The target was the HD domain from Syntrophomonas.

Target sequence: MGSVLYYLRLIRDYDYDTYLHCNRVAEFAYYIGQEIALSSKELDQLLNVARLHDLGKVKIDKKILHKPGKLDKEEWNEICKHSLYGVEMLSNEEELRQVIEAVYSHHEHFNGQGYPRGLRGESINIYARVISIADAFDAMTTNRIYRNSSLTPRQAVQEIMKCSGTQFDPNITKVLTRIDPGVLSFIKQLK

Starting minibinder sequence: MTFEEFIEKYGDRLGPADRSLLKDLRDEYGVDSSEDWDELAERIEDSDEPASSVANDFIFDRV

Predicted complex (target, then binder):
């Protein structure tokens, strides 16, 4: 039986930046989950989803993961498979069934224009809908190899709000204005 | 100190995700002696690094 810590060790050993990303996503997702009134048990599941959502990146060549500049189509397609790779790695973990579904779906868009299945609206697992927001926030607020600057937490929330109802669930994005700015700054500083 | 005492004293310097991982370390790997939590507390006090970074190193030293 694999534990969440076992899989986190695999991520951390393969790519420390991915591990740190997953931890920041877990921190932010937790506060979002609180604002949408998830139970204690649901918050525990949300943390596990966030921690493991990028597990499949351990199957992606580091040259692709860390490539400066734009990816070509084949490289982009390979990156997009990390959800499938994560599902495959977790496939025998019966107790992680909700985690597996959310990992598979965390790039679905609320309007149905995401991947891999094109699910829309509330057909998307609730944990996946929360993670998609936290993942986007981290991507906007964290300096990356291919980015010269990052957005402030406030700017990132503003960009997320522009995609409310398209990329993101509007019933979840609306709670972002209630999260203490100090919390957002704390999360950005986790390195 | 106990795990609960550690969290009371240092928990505000950690986020909920890190506190959850420490709980997993305790429950899944059996790390729960007073010496364990005293060691982590000492590492946090002695380090210039953020408490989150120190706690994560402590966890993965043991995983």
């Amino acid at each position: 039986m694999g534990s969440v810590l076992y899989y986190l060790r695999l991520i951390r050993d393969y790519d420390y930046d991915t591990y740190l990303h997953c931890n920041r996503v877990a921190e932010f997702a937790y506060y979002i989950g609180q604002e949408i009134a998830l139970s204690s048990k649901e918050l525990d599941q949300l943390l596990n989803v966030a921690r493991l959502h990028d597990l499949g990146k351990v199957k992606i060549d580091k040259k692709i993961l860390h490539k400066p500049g734009k990816l070509d189509k084949e490289e982009w397609n390979e990156i997009c498979k990390h959800s499938l790779y994560g599902v495959e790695m977790l496939s025998n973990e019966e107790e992680l069934r909700q985690v597996i579904e959310a990992v598979y779906s965390h790039h679905e868009h609320f309007n149905g224009q995401g991947y891999p299945r094109g699910l829309r609206g509330e057909s998307i697992n609730i944990y996946a809908r929360v993670i998609s927001i936290a993942d986007a926030f981290d991507a906007m607020t964290t300096n990356r190899i291919y980015r010269n600057s990052s957005l402030t937490p406030r700017q990132a929330v503003q960009e997320i709000m522009k995609c409310s109802g398209t990329q993101f669930d509007p019933n979840i994005t609306k709670v972002l204005t209630r999260i203490d700015p100090g919390v957002l700054s704390f999360i950005k500083q986790l390195k | 100190m106990t795990f609960e005492e550690f969290i009371e004293k240092y928990g505000d310097r950690l986020g909920p995700a890190d506190r959850s991982l420490l709980k997993d370390l305790r429950d899944e790997y059996g790390v729960d002696s007073s010496e364990d939590w005293d060691e982590l507390a000492e590492r946090i006090e002695d380090s210039d690094e953020p408490a989150s970074s120190v706690a994560n190193d402590f966890i993965f030293d043991r995983v």

All structures and binding effects described here were computed rather than measured.

The first design carried P16I+E28P. Binder Pro16 had rested against target Glu27, Tyr30 and Tyr31, and binder Glu28 had hydrogen-bonded to target Ser3. The predicted effect was negative. Ile16 still reached both tyrosines, but Pro28 made no lasting contact and may have distorted helix 2.

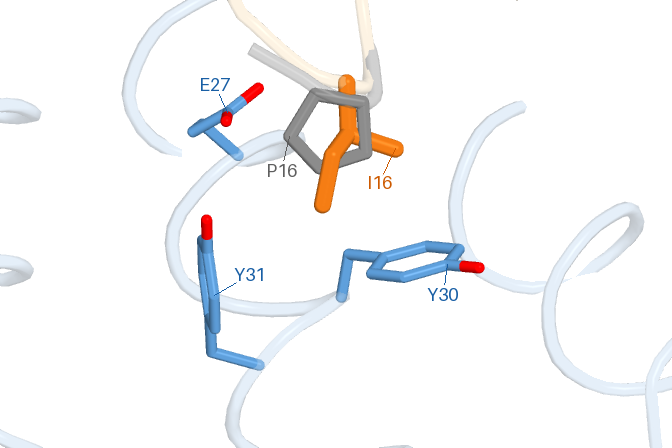
P16I beside target Glu27, Tyr30 and Tyr31, with the old side chain gray, the new one orange and target residues blue. Throughout, dashed lines are the polar contacts of just the one model drawn; the text follows the consensus of the predictions, so the two can differ.

P16S+I59N replaced the same proline and Ile59, which grazed target Leu5 from helix 4. This design was a much poorer predicted binder than the start. Ser16 lost target Tyr31, suggesting that a small polar side chain covered the aromatic patch poorly, although Asn59 may have contributed.

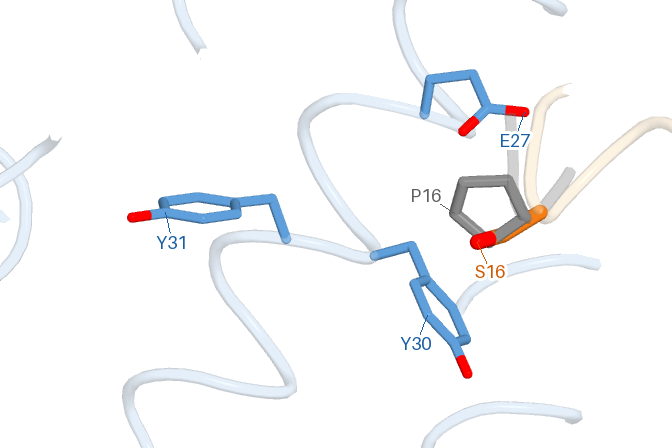
P16S with target Glu27, Tyr30 and Tyr31.

Y29F removed the hydroxyl from a helix 2 tyrosine lying against target Leu5. The substitution was predicted to be beneficial and was carried forward. Phe29 touched both Leu5 and Tyr6 of the target, and binder Val63 also reached Tyr6. The less polar ring probably fitted this hydrophobic surface better.

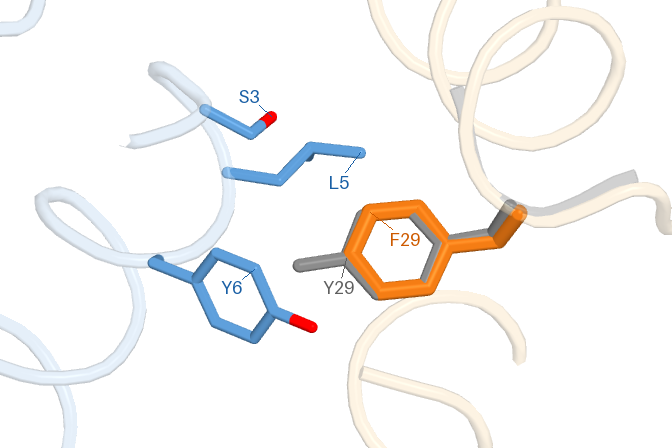
Y29F near target Ser3, Leu5 and Tyr6.

A17L+F29I changed that phenylalanine and Ala17 in helix 2, which nestled against target Ala26 and Glu27 and formed backbone hydrogen bonds to Glu27 and Arg51. The predicted effect was strongly negative. Leu17 reached target Asn23 but lost the bond to Arg51, while Ile29 only brushed Leu5. Crowding at position 17 and loss of the ring were both plausible causes.

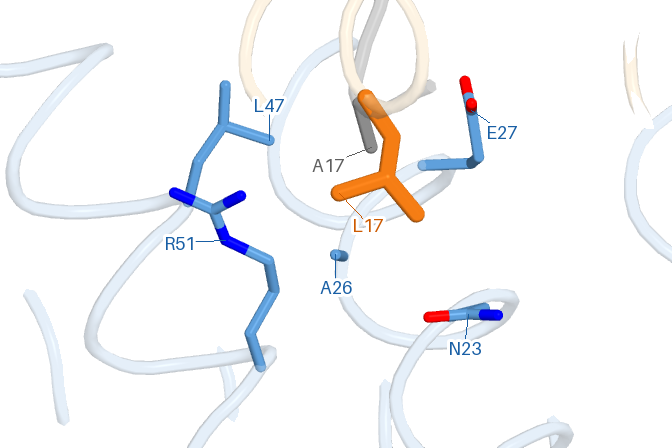
A17L among target Asn23, Ala26, Glu27 and Arg51.

In L25Y+E28L, the replaced helix 2 residues were Leu25, which skimmed target Leu5, and Glu28, the partner of target Ser3. The pair was predicted to be very harmful. Leu28 contacted Leu5, but Tyr25 gained nothing. The added packing apparently did not repay lost hydrogen bonds to target Ser3, Glu27 and Arg51.

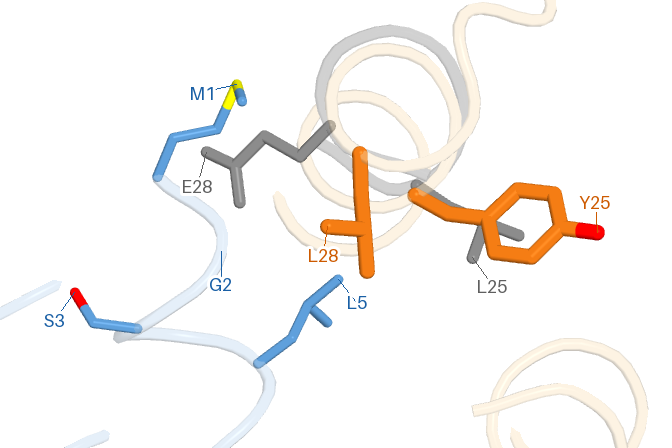
L25Y+E28L beside target Ser3 and Leu5.

D18L+N56E altered two helices. Asp18 in helix 2 had hydrogen-bonded to target Asn23 while lying near the like charge of target Glu27, and Asn56 in helix 4 had bonded to target Tyr19. This was a better predicted binder and became the best design so far. Leu18 kept a backbone bond to Glu27, and Glu56 formed a salt bridge with target Arg12 and hydrogen bonds with Tyr16 and Tyr19. Relief of repulsion, the wider polar network or both could have been responsible.

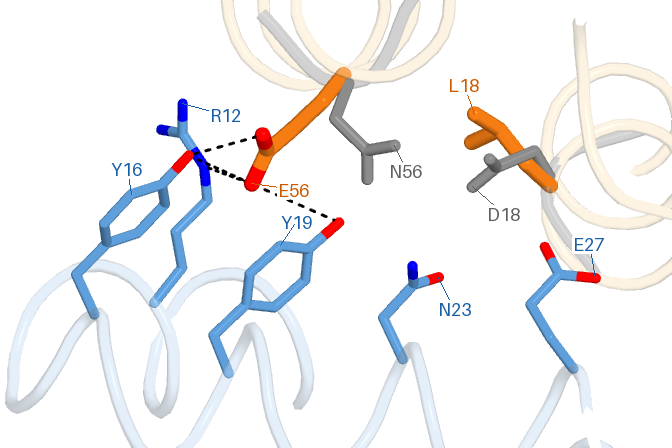
D18L+N56E with target Arg12, Tyr16, Tyr19, Asn23 and Glu27.

A17S+D24W replaced the alanine beside target Ala26 and a helix 2 aspartate salt-bridged to target Arg51. It was predicted to be strongly deleterious. Ser17 kept the alanine's contacts and added a bond to Arg51, whereas Trp24 exchanged the bridge for target Met1, Gly2 and Leu5. The bulky indole may have displaced its neighbours, since binder Phe29 lost Leu5.

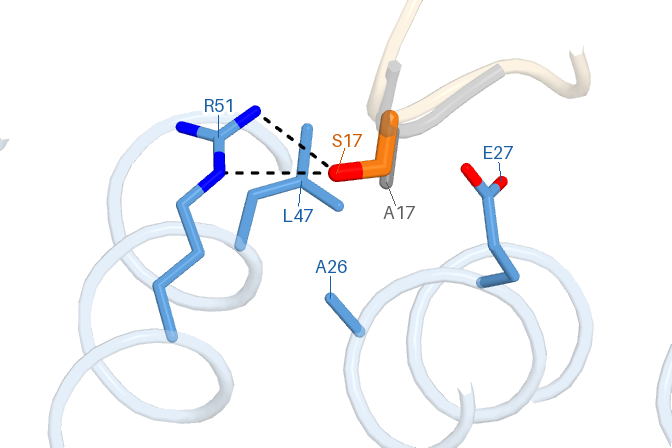
A17S near target Ala26, Glu27 and Arg51.

A17P changed only the alanine against target Ala26 and Glu27. A much poorer predicted binder resulted. Pro17 reached target Leu47, but the backbone bonds from binder positions 17 and 18 disappeared. Proline lacks an amide hydrogen and probably also shifted this end of the helix.

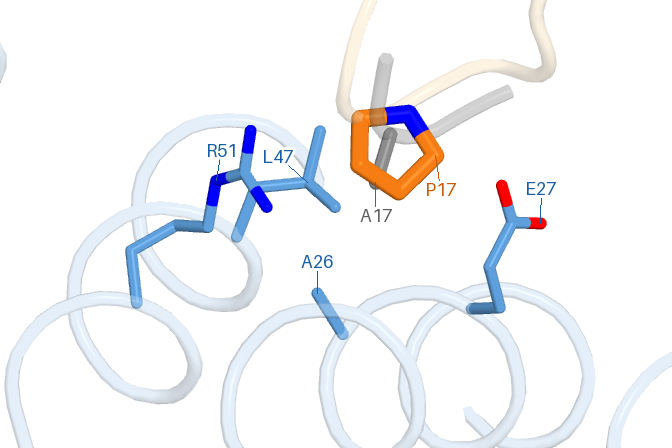
A17P among target Ala26, Glu27, Leu47 and Arg51.

E49H replaced a loop glutamate paired with target Lys191. The substitution was predicted to be harmful. His49 found no stable partner, probably because a largely neutral histidine could not sustain the salt bridge.

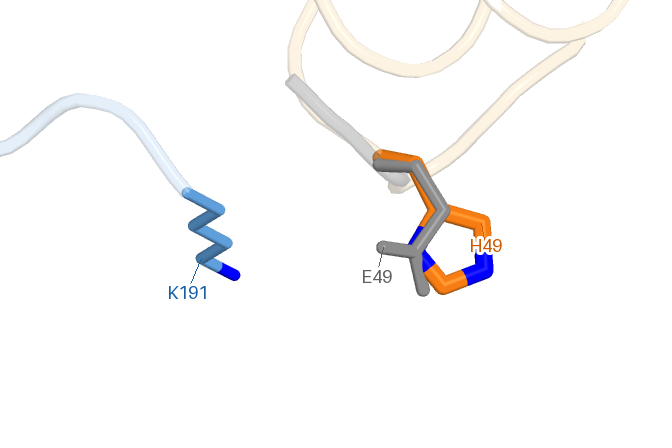
E49H beside target Lys191.

L14I+D24M changed Leu14, which lightly touched target Phe186 from helix 1, and the aspartate bridged to target Arg51. The predicted effect was positive, and both substitutions joined the best design so far. Ile14 remained peripheral, while Met24 lay against target Val4 and Leu5, and binder Leu25 also settled onto Leu5. This hydrophobic packing may have outweighed the loss of salt bridges to Arg51 and Lys191, although neither substitution was tested alone.

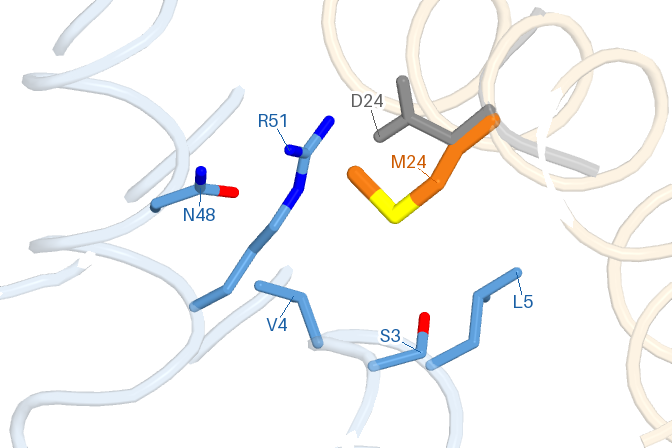
D24M with target Val4, Leu5 and Arg51.

A17K put a long, charged side chain where alanine had met target Ala26 and Glu27. It was predicted to be highly deleterious. Lys17 formed a salt bridge with Glu27, yet the Ala26 contact and both backbone bonds to Glu27 were lost. Charge pairing seemed unable to replace the close approach of the backbone.

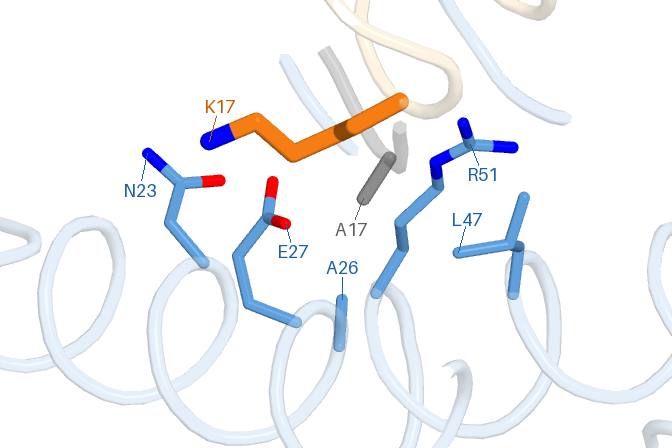
A17K near target Asn23, Ala26, Glu27 and Arg51.

L21F+S53D replaced Leu21, which contacted target Leu8 and Arg51 from helix 2, and Ser53, which grazed target Lys191 from helix 4. The predicted effect was sharply negative. Phe21 added target Leu5 and Asp53 bridged to Lys191, but binder Leu25 and Glu28 lost their contacts. The larger ring possibly pushed helix 2 out of position.

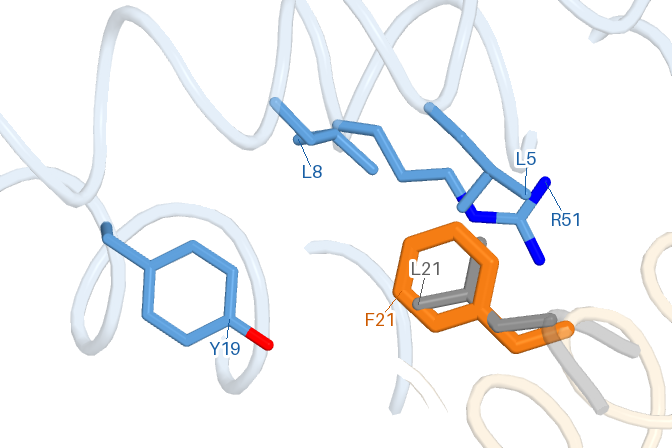
L21F among target Leu5, Leu8, Tyr19 and Arg51.

S20D+L21F combined the same leucine substitution with replacement of Ser20, which hydrogen-bonded to target Arg51. This design was also a far poorer predicted binder. Asp20 bridged to Arg51 but approached the like charge of target Asp44, and Phe21 touched Leu5 and Leu8 while leaving Arg51. Binder Leu25 and Glu28 again lost their original partners, which cast suspicion on the shared phenylalanine without isolating its effect.

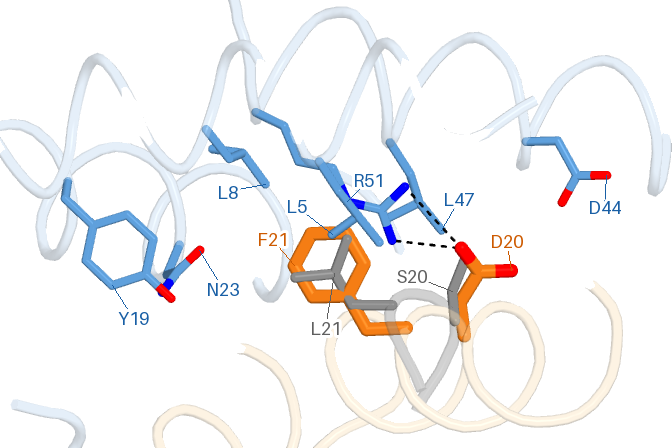
S20D+L21F with target Leu5, Leu8, Asp44 and Arg51.

A17L, this time alone, enlarged the alanine adjoining target Ala26 and Glu27. It was predicted to be very harmful. Leu17 gained target Leu47, but both backbone bonds to Glu27 vanished and binder Pro16 left target Tyr31. As with lysine, extra bulk probably held the helix away.

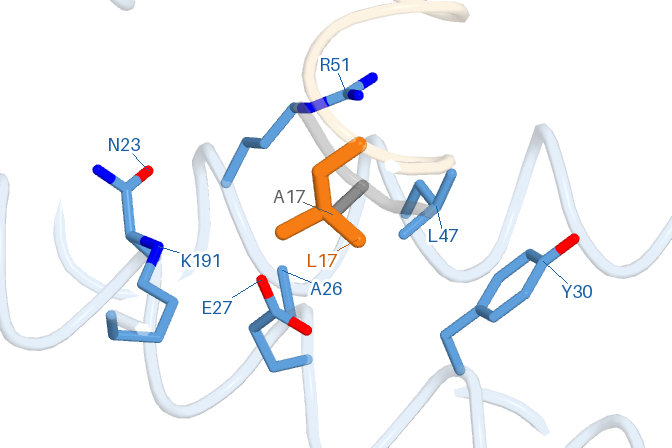
A17L beside target Ala26, Glu27, Leu47 and Arg51.

R13G+F60I changed Arg13, which brushed target Phe186 from helix 1, and Phe60, which spanned target Leu5, Leu8, Arg9, Arg12 and Tyr19 from helix 4. The pair had a large negative predicted effect. Ile60 reached neither leucine, and binder Glu56 lost its bridge to Arg12. Isoleucine probably underfilled the site, although glycine may also have destabilized helix 1.

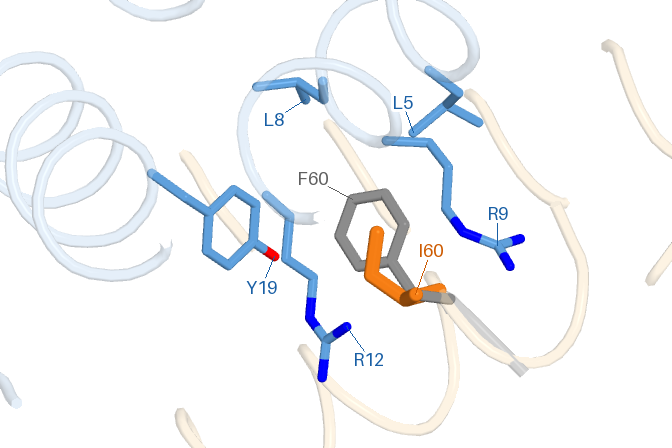
F60I among target Leu5, Leu8, Arg9, Arg12 and Tyr19.

The best design overall carried L14I+D18L+D24M+Y29F+N56E. It was a far better predicted binder than the start, and its interface was modelled with confidence.

Final sequence: MTFEEFIEKYGDRIGPALRSLLKMLRDEFGVDSSEDWDELAERIEDSDEPASSVAEDFIFDRV

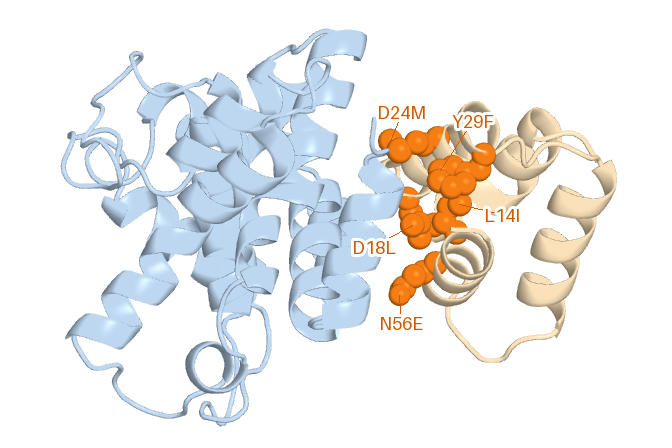
The final complex, with the target pale blue, the binder pale orange and side chains that differ from the start as orange spheres.

The predictions favored an interface carried by binder helices 2 and 4. In helix 2, they favored Pro16 against target Tyr30 and Tyr31, a small Ala17 that allowed backbone bonding to target Glu27, an uncharged residue at position 18, and Ser20 and Leu21 beside target Arg51. Nonpolar Met24, Leu25 and Phe29 covered the target patch around Leu5, with Glu28 bonding to target Ser3 at its edge. In helix 4, they favored aromatic Phe60 reaching target Leu5 and Leu8, and acidic Glu56 and Asp57 facing target Arg12. They disfavored bulk or proline at binder position 17 and histidine at 49. On the weaker evidence of paired substitutions, they also disfavored large rings at 21 or 24, isoleucine at 29 or 60, and replacement of Pro16 or Glu28.